The target was a transcriptional regulator protein from Hyphomicrobiales.

Target sequence: MNDAPKPEGLRERKRRETSHRIAAAGLNAFLAKGYDATTLDEIAAAAGISRRTFFHYFKSKDEVLLASLSNYASMVKAMILAEPPSGSAIDIARGALLNLAGSFHASEMMATAKLMRESKTLRSRTHAGYLQLEQAIFDGLSELRPDEARNSLRLVSLVAVVALRLAVETWQQQQARHPLAEYVQDAFERLKAEIR

Starting minibinder sequence: PLTFFERLRRQVPRSDRREIFQPIVDFFSLFPSALVNFLKQHGYRSFDEFASDVEGFLGPEVFAAFGPELAELERKLREAAAR

Computed backbone of the complex, before any changes:
């Protein structure tokens, strides 16, 4: 008899569903009124829970934001693991980041870009999000390419996040004039030209 | 050509598939518009086709345990697609 993963219990599922609802309410509030201006009481109220119940799930609004950002990183890792086996490690990382960048409506990305421009605290927390993404890319590439040198894969993950960061910064400076994916593609093309 | 979850299946041992899938469903629950784009980008013509591919990845027992989450995700997808 083959070993199968254990089914999640009802209590665990309800806790996860509540955690998602809180994280969604928090992100919506951050986008609507700003990260700094949003209070825990407002997030709890929007999620339909008490402040006390909120603290069973998250210690701070920072944790709510990081939970939202960690979902991006987890999705990128899955995209890397699902990439066709051909191409260089940097091409695989580029493809996964292009897929992520193409996933969102322009209005969602414009609201996010505006929030990042207006909040120094959010920009600092976004930096932590890039570190989570870098680790997810490295983990995905290492699992996909176990025979490749780990320092080379680490370099690829660092470079990919730098390219993404430049793309996001340029996209914000240009007021989201073009889709984010176009800026991501351009950043990788510039990198390729510089290190030829 | 292989689907997204068929490719993921090749890289993820059976014992790890629940662990890998949980963040995916969590991500789409937070960002339903991203699911709309994911289905188009990866060639899923409907939520049912996506769910069938997920069942092949997880196996029927684990897939059944995600039933409530997938039903909620489908509802969110219909709302996002209606805009």
């Amino acid at each position: 008899m083959n070993d199968a993963p254990k089914p999640e219990g009802l209590r665990e599922r309800k806790r996860r569903e509540t955690s998602h609802r809180i994280a969604a309410a928090g992100l919506n509030a951050f986008l609507a009124k700003g990260y700094d201006a949003t209070t825990l009481d407002e997030i709890a109220a929007a999620a339909g829970i008490s402040r006390r119940t909120f603290f069973h799930y998250f210690k701070s609004k920072d944790e709510v934001l990081l939970a939202s950002l960690s979902n991006y990183a987890s999705m990128v890792k899955a995209m890397i693991l699902a990439e066709p086996p051909s191409g260089s490690a940097i091409d695989i990382a580029r493809g996964a980041l292009l897929n992520l960048a193409g996933s969102f409506h322009a209005s969602e990305m414009m609201a996010t870009a505006k929030l990042m421009r207006e909040s120094k605290t959010l920009r600092s927390r976004t930096h932590a999000g890039y570190l989570q993404l870098e680790q997810a890319i490295f983990d995905g590439l290492s699992e996909l390419r176990p025979d490749e040198a780990r320092n080379s894969l680490r370099l690829v993950s660092l470079v990919a996040v730098v390219a993404l960061r430049l793309a996001v910064e340029t996209w914000q400076q240009q007021q989201a004039r073009h889709p984010l994916a176009e800026y991501v593609q351009d950043a990788f093309e510039r990198l390729k030209a510089e290190i030829r | 050509p292989l689907t997204f979850f068929e490719r993921l299946r090749r890289q993820v041992p059976r014992s790890d598939r629940r662990e890998i899938f949980q963040p995916i469903v969590d991500f789409f629950s937070l960002f339903p518009s991203a699911l709309v784009n994911f289905l188009k980008q990866h060639g899923y013509r409907s939520f049912d086709e996506f769910a069938s591919d997920v069942e092949g990845f997880l196996g029927p027992e684990v897939f059944a345990a995600f039933g409530p989450e997938l039903a909620e995700l489908e509802r969110k997808l219909r709302e996002a697609a209606a805009r």

All structures and binding changes were computed rather than measured, and each outcome reflects how a structure prediction model scored that variant's interface.

## Design 1

With F4I+F38Y, computed binding fell far below that of the starting binder, the first template. Binder Phe4, in helix 1, had rested against target Ala78, Met79 and Ala82, and binder Phe38, in helix 3, against target Met75. The variant could not be placed reliably. Either the lost ring or the added hydroxyl may have disturbed this nonpolar patch, and neither was kept.

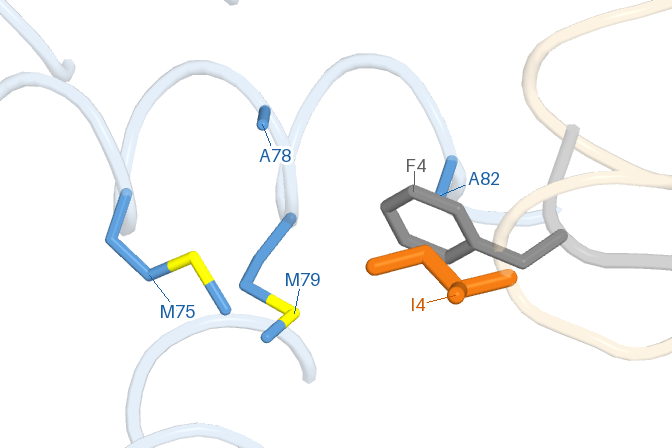
F4I beside target Met75, Ala78, Met79 and Ala82, with the old side chain gray, the new one orange and target residues blue. Throughout, dashed lines are the polar contacts of just the one model drawn; the discussion ignores those that don't recur across predictions.

## Design 2

R18E+F27A+L30M, all in helix 2, scored below the template. Binder Phe27 had nestled among target Asn71, Tyr72, Met75 and Phe104, whereas alanine only grazed Tyr72 and Met75. Binder Met30 retained just target Ala24 from leucine's neighbors, and position 18 switched its salt bridge from target Glu8 to Arg13. Thinner nonpolar packing was the likely cost.

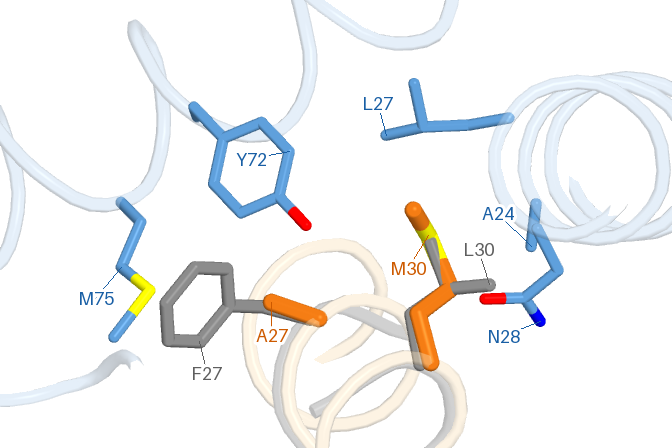
L30M and F27A near target Ala24, Tyr72 and Met75, with the old binder laid onto the new pose.

## Design 3

R14S+R18E left computed binding essentially unchanged, and the template stayed. Binder Arg14 had merely brushed target Ala4 and Pro5, so serine forfeited little. Binder Glu18 exchanged arginine's contacts with target Lys6, Pro7 and Glu8 for salt bridges to Arg13 and Arg16. Either charge apparently found a partner, suggesting that positions 27 and 30 lay behind the previous loss.

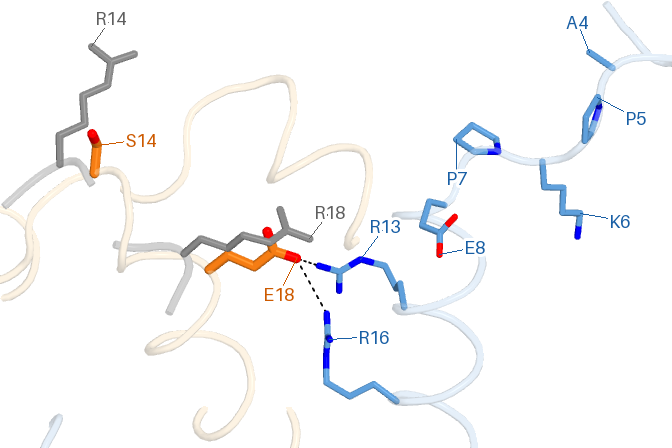
R18E and R14S with target Ala4 through Glu8, Arg13 and Arg16.

## Design 4

D26Q+F27K+F28W was predicted to bind far worse, and no dependable complex emerged. In the template, binder Asp26 hydrogen-bonded to target His20, while binder Phe27 and Phe28 both leaned on target Met75. Burying a charged lysine in the nonpolar site of Phe27 was a plausible cause, though the three replacements were not separated.

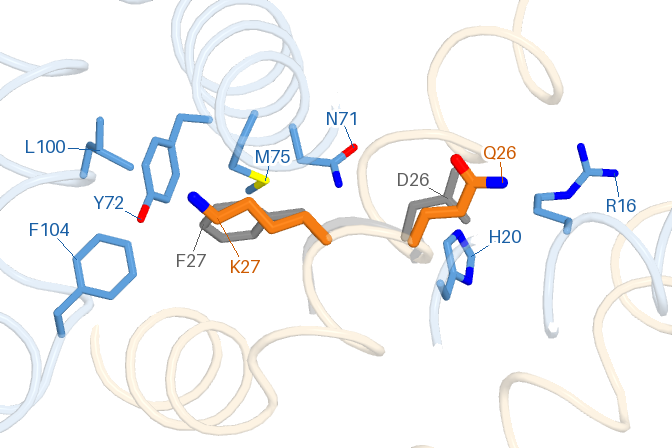
F27K and D26Q near target His20, Tyr72, Met75 and Phe104, with the variant laid onto the template's pose.

## Design 5

Computed binding went down sharply with F31S+A65L+E69R, and the binder's placement became uncertain. Its loop residue Phe31 had fitted against target Leu27, Tyr72 and Phe104, a site that a small polar serine would fill poorly. In helix 5, binder Ala65 had hardly reached the target and Glu69 had sat near the like charge of target Glu8, so the missing ring seemed the likeliest cause.

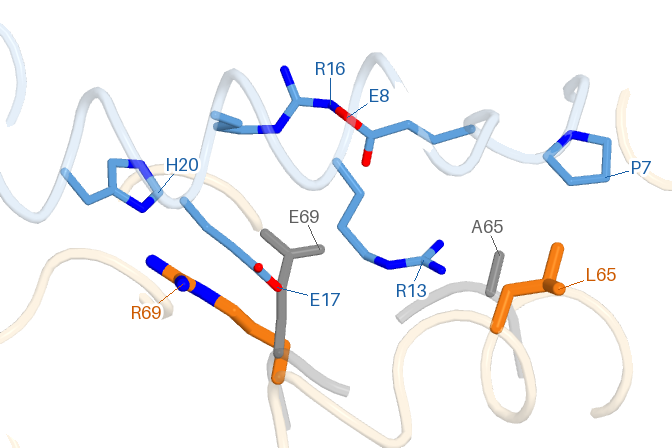
A65L and E69R near target Pro7, Glu8 and Arg13, with the variant overlaid on the template's pose.

## Design 6

F38W+A65D scored above the template and took its place. The larger ring of binder Trp38 kept target Met75 and also reached Met79. Binder Asp65 hydrogen-bonded to the backbone of target Glu8 despite their like charges. Elsewhere, binder Ser15 gained a backbone hydrogen bond with target Asp3, while binder Phe31 lost target Tyr72. Broader packing, the new hydrogen bonds or both could have helped.

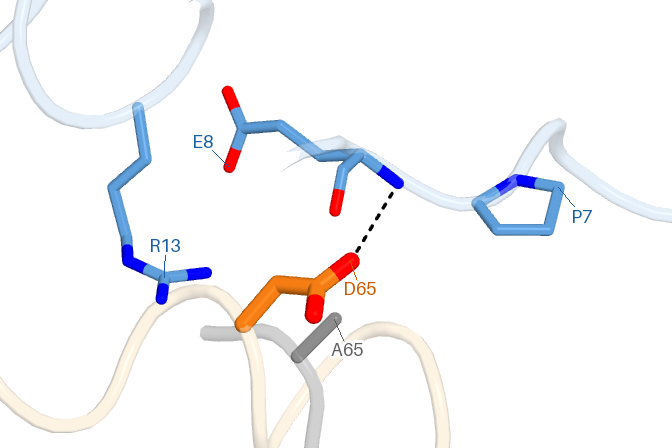
A65D beside target Pro7, Glu8 and Arg13.

## Design 7

F28S+Q41S was far inferior by the score. Binder Phe28 had covered target Met75, and binder Gln41 had hydrogen-bonded to target Asn99, Ser103 and the Gly102 backbone. Neither serine held a lasting contact, probably for lack of reach. A new hydrogen bond from binder Trp38 to target Asn99 evidently did not compensate.

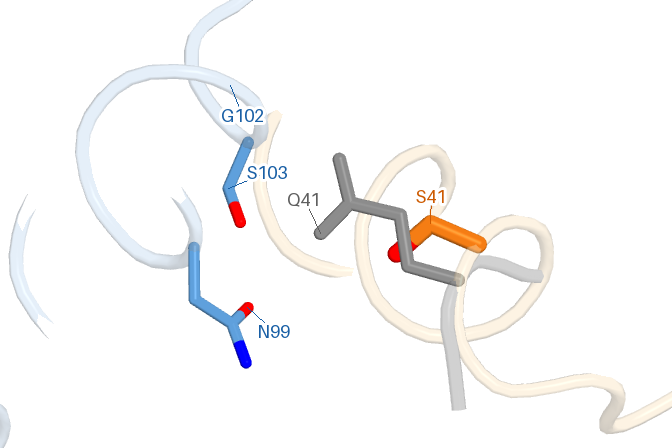
Q41S beside target Asn99, Gly102 and Ser103.

## Design 8

I24P+Q41M scored far below the template. Binder Pro24 kept target Met75 but lost Ala78, and proline, lacking a backbone amide hydrogen, may have strained helix 2. Binder Met41 touched target Asn99 without reproducing glutamine's hydrogen bonds. Binder Trp38 also parted from target Met75, so both polar and nonpolar losses may have contributed.

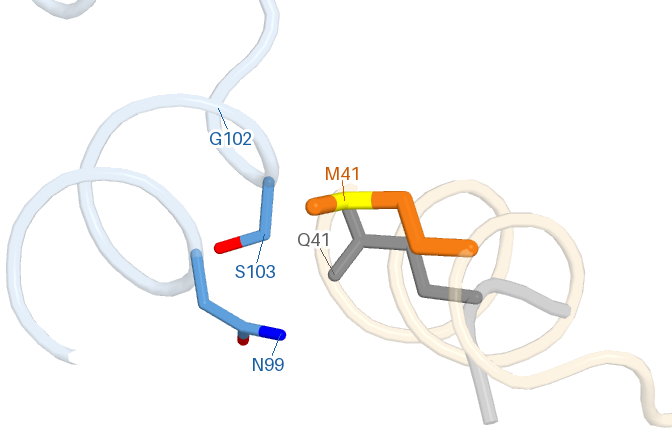
Q41M with target Asn99, Gly102 and Ser103.

## Design 9

With D26L+S33D, computed binding went up, giving a new template. Binder Asp26 had by then only touched target His20, whereas leucine spanned His20, Arg21 and Ala24, whose carbon-rich surfaces plausibly suited it. Binder Ser33 had hydrogen-bonded to target Glu108. Aspartate bonded to target Ser107 and, through its backbone, to Glu108, but brought like charges together.

The pose also shifted, moving binder Arg18 from target Lys6 and Glu8 toward Arg13 and Glu17. Neither replacement could be credited alone.

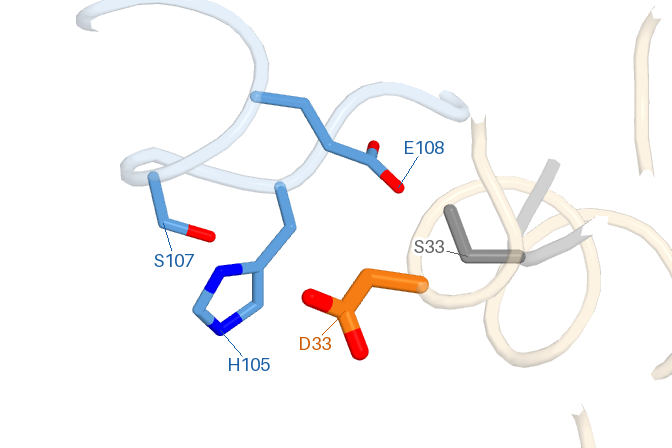
S33D beside target His105, Ser107 and Glu108.

## Design 10

F4A+A34Q was predicted to bind much worse. Binder Ala4 lost target Met79 and scarcely reached Ala82, while binder Leu8 and Gln11 lost target Ala78 and Leu81, respectively. Binder Gln34 traded alanine's contacts with target Ser103 and Glu108 for Gly102 and the Asn99 backbone. Helix 1 may have loosened without its ring, and glutamine may have crowded a close approach of helix 3.

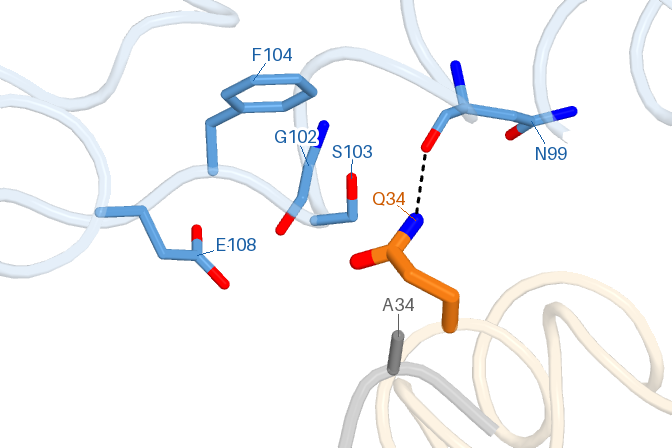
A34Q among target Asn99, Gly102, Ser103, Phe104 and Glu108.

## Design 11

D33S+Q41R+H42N was superior by the score and became the template. Restoring binder Ser33 kept the backbone hydrogen bond to target Glu108 while removing the neighboring negative charge. Binder Arg41 exchanged glutamine's bond to target Ser103 for bonds to both the side chain and backbone of Asn99, and lay against Gly102. Binder Asn42 bonded to Asn99 as histidine had. Relieved repulsion and a fuller grip on Asn99 were both plausible contributors.

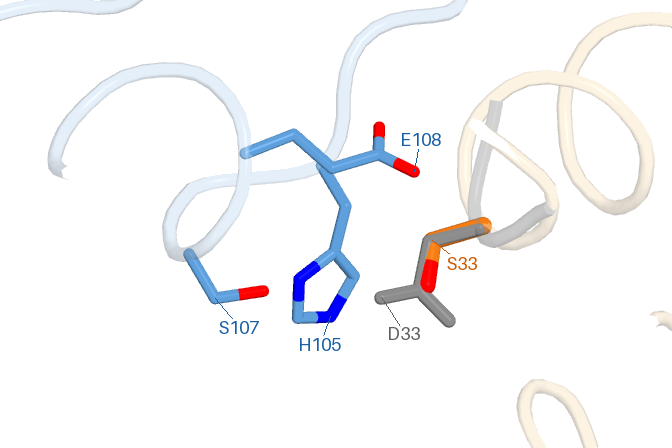
D33S with target His105, Ser107 and Glu108.

## Design 12

F28V+F31W lowered computed binding. Binder Val28 lost phenylalanine's contact with target Met75, as serine had earlier. Binder Trp31 still met target Leu31, Phe104 and Glu108, but no longer Tyr72. Both replacements were hydrophobic, which suggested that reach or shape mattered as well.

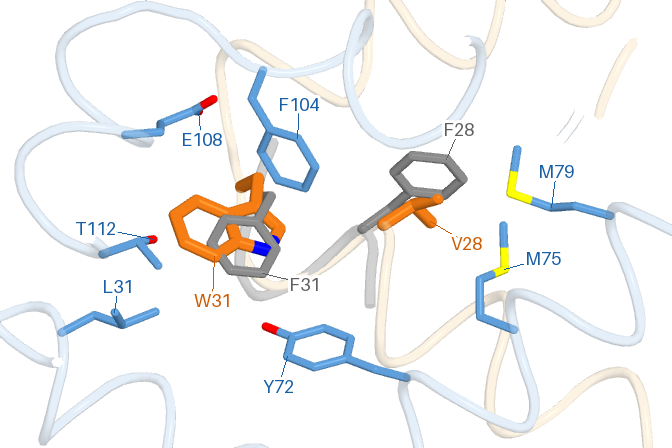
F31W and F28V among target Leu31, Tyr72, Met75, Phe104 and Glu108.

## Design 13

R41N+N42T+R83G scored below the template. Binder Asn41 only skimmed target Gly102, and binder Thr42 found no stable partner, so both positions lost their hydrogen bonds to target Asn99. This probably explained the decline, since binder position 83 had no persistent contact before or after.

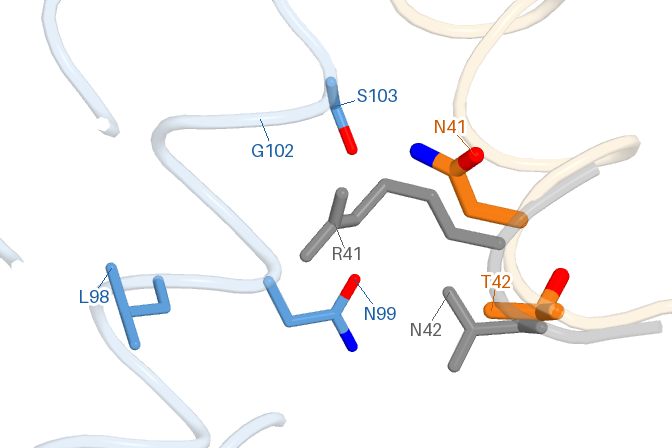
R41N and N42T near target Leu98, Asn99, Gly102 and Ser103.

## Design 14

Q22F+R41E was predicted to bind worse. Binder Phe22 lay against target Glu17, His20 and Arg21 but gave up glutamine's hydrogen bonds to His20 and the Glu17 backbone. Binder Glu41 lost arginine's hold on target Asn99 and Gly102, although binder Trp38 picked up a bond to Asn99. The new contacts apparently did not repay the polar ones lost.

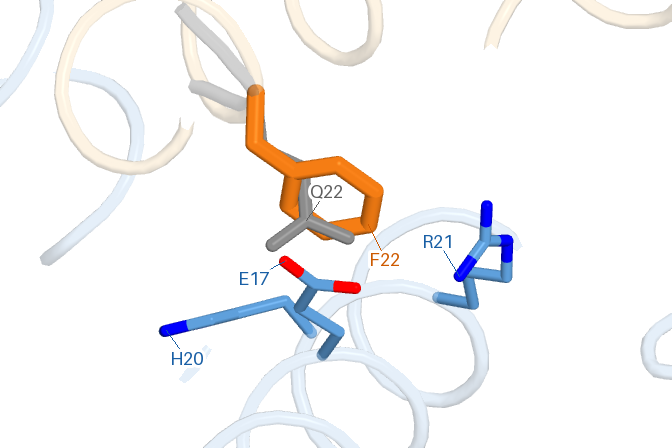
Q22F beside target Glu17, His20 and Arg21.

## Design 15

Computed binding dropped steeply with F4Y+F28L. Binder Tyr4 kept target Ala82 but lost Met79, binder Leu28 failed to hold target Met75, and binder Trp38 also came away from Met79. Though chemically modest, the two replacements together seemed to loosen the fit around both methionines.

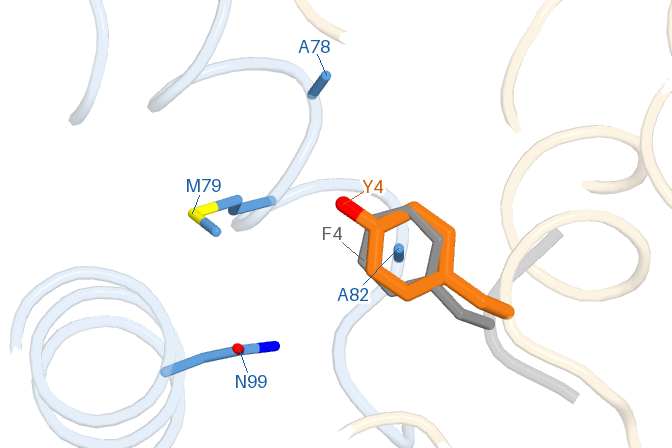
F4Y near target Ala78, Met79, Ala82 and Asn99.

## The final design

Design 11 was the best overall and scored far above the starting binder. It carried D26L+F38W+Q41R+H42N+A65D, with position 33 back at its original serine.

Final sequence: PLTFFERLRRQVPRSDRREIFQPIVLFFSLFPSALVNWLKRNGYRSFDEFASDVEGFLGPEVFADFGPELAELERKLREAAAR

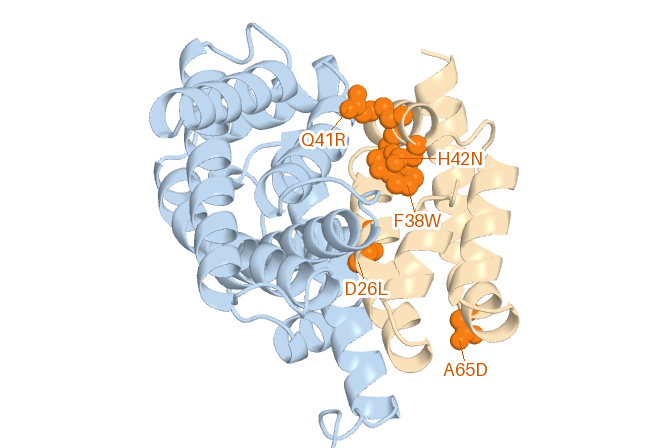
The whole final complex, with the target pale blue, the binder pale orange and side chains that differ from the start as orange spheres.

## What the predictions favored

The predictions favored broad nonpolar cover of target Met75, Ala78, Met79 and Ala82, supplied by binder Phe4, Leu8, Ile24, Phe28 and Trp38. Binder Phe27 and Phe31 met the rings of target Tyr72 and Phe104, while binder Leu26 and Leu30 lay around target Ala24. Every design that replaced phenylalanine at position 4, 27, 28 or 31 scored lower, even with another aromatic residue, although each also carried other replacements.

At the polar rim, the best-scoring arrangement had binder Arg41 and Asn42 hydrogen-bonding to target Asn99, and binder Gln22 to target His20 and Glu17. Small, uncharged binder Ser33 and Ala34 offered their backbones to target Glu108. Binder positions 14 and 18 tolerated change, at least in the starting pose.

The changes to avoid, by these predictions, were shrinking the central aromatic residues or making them polar, placing proline at binder position 24, adding bulk at 34, and giving 41 a side chain that failed to hydrogen-bond to target Asn99.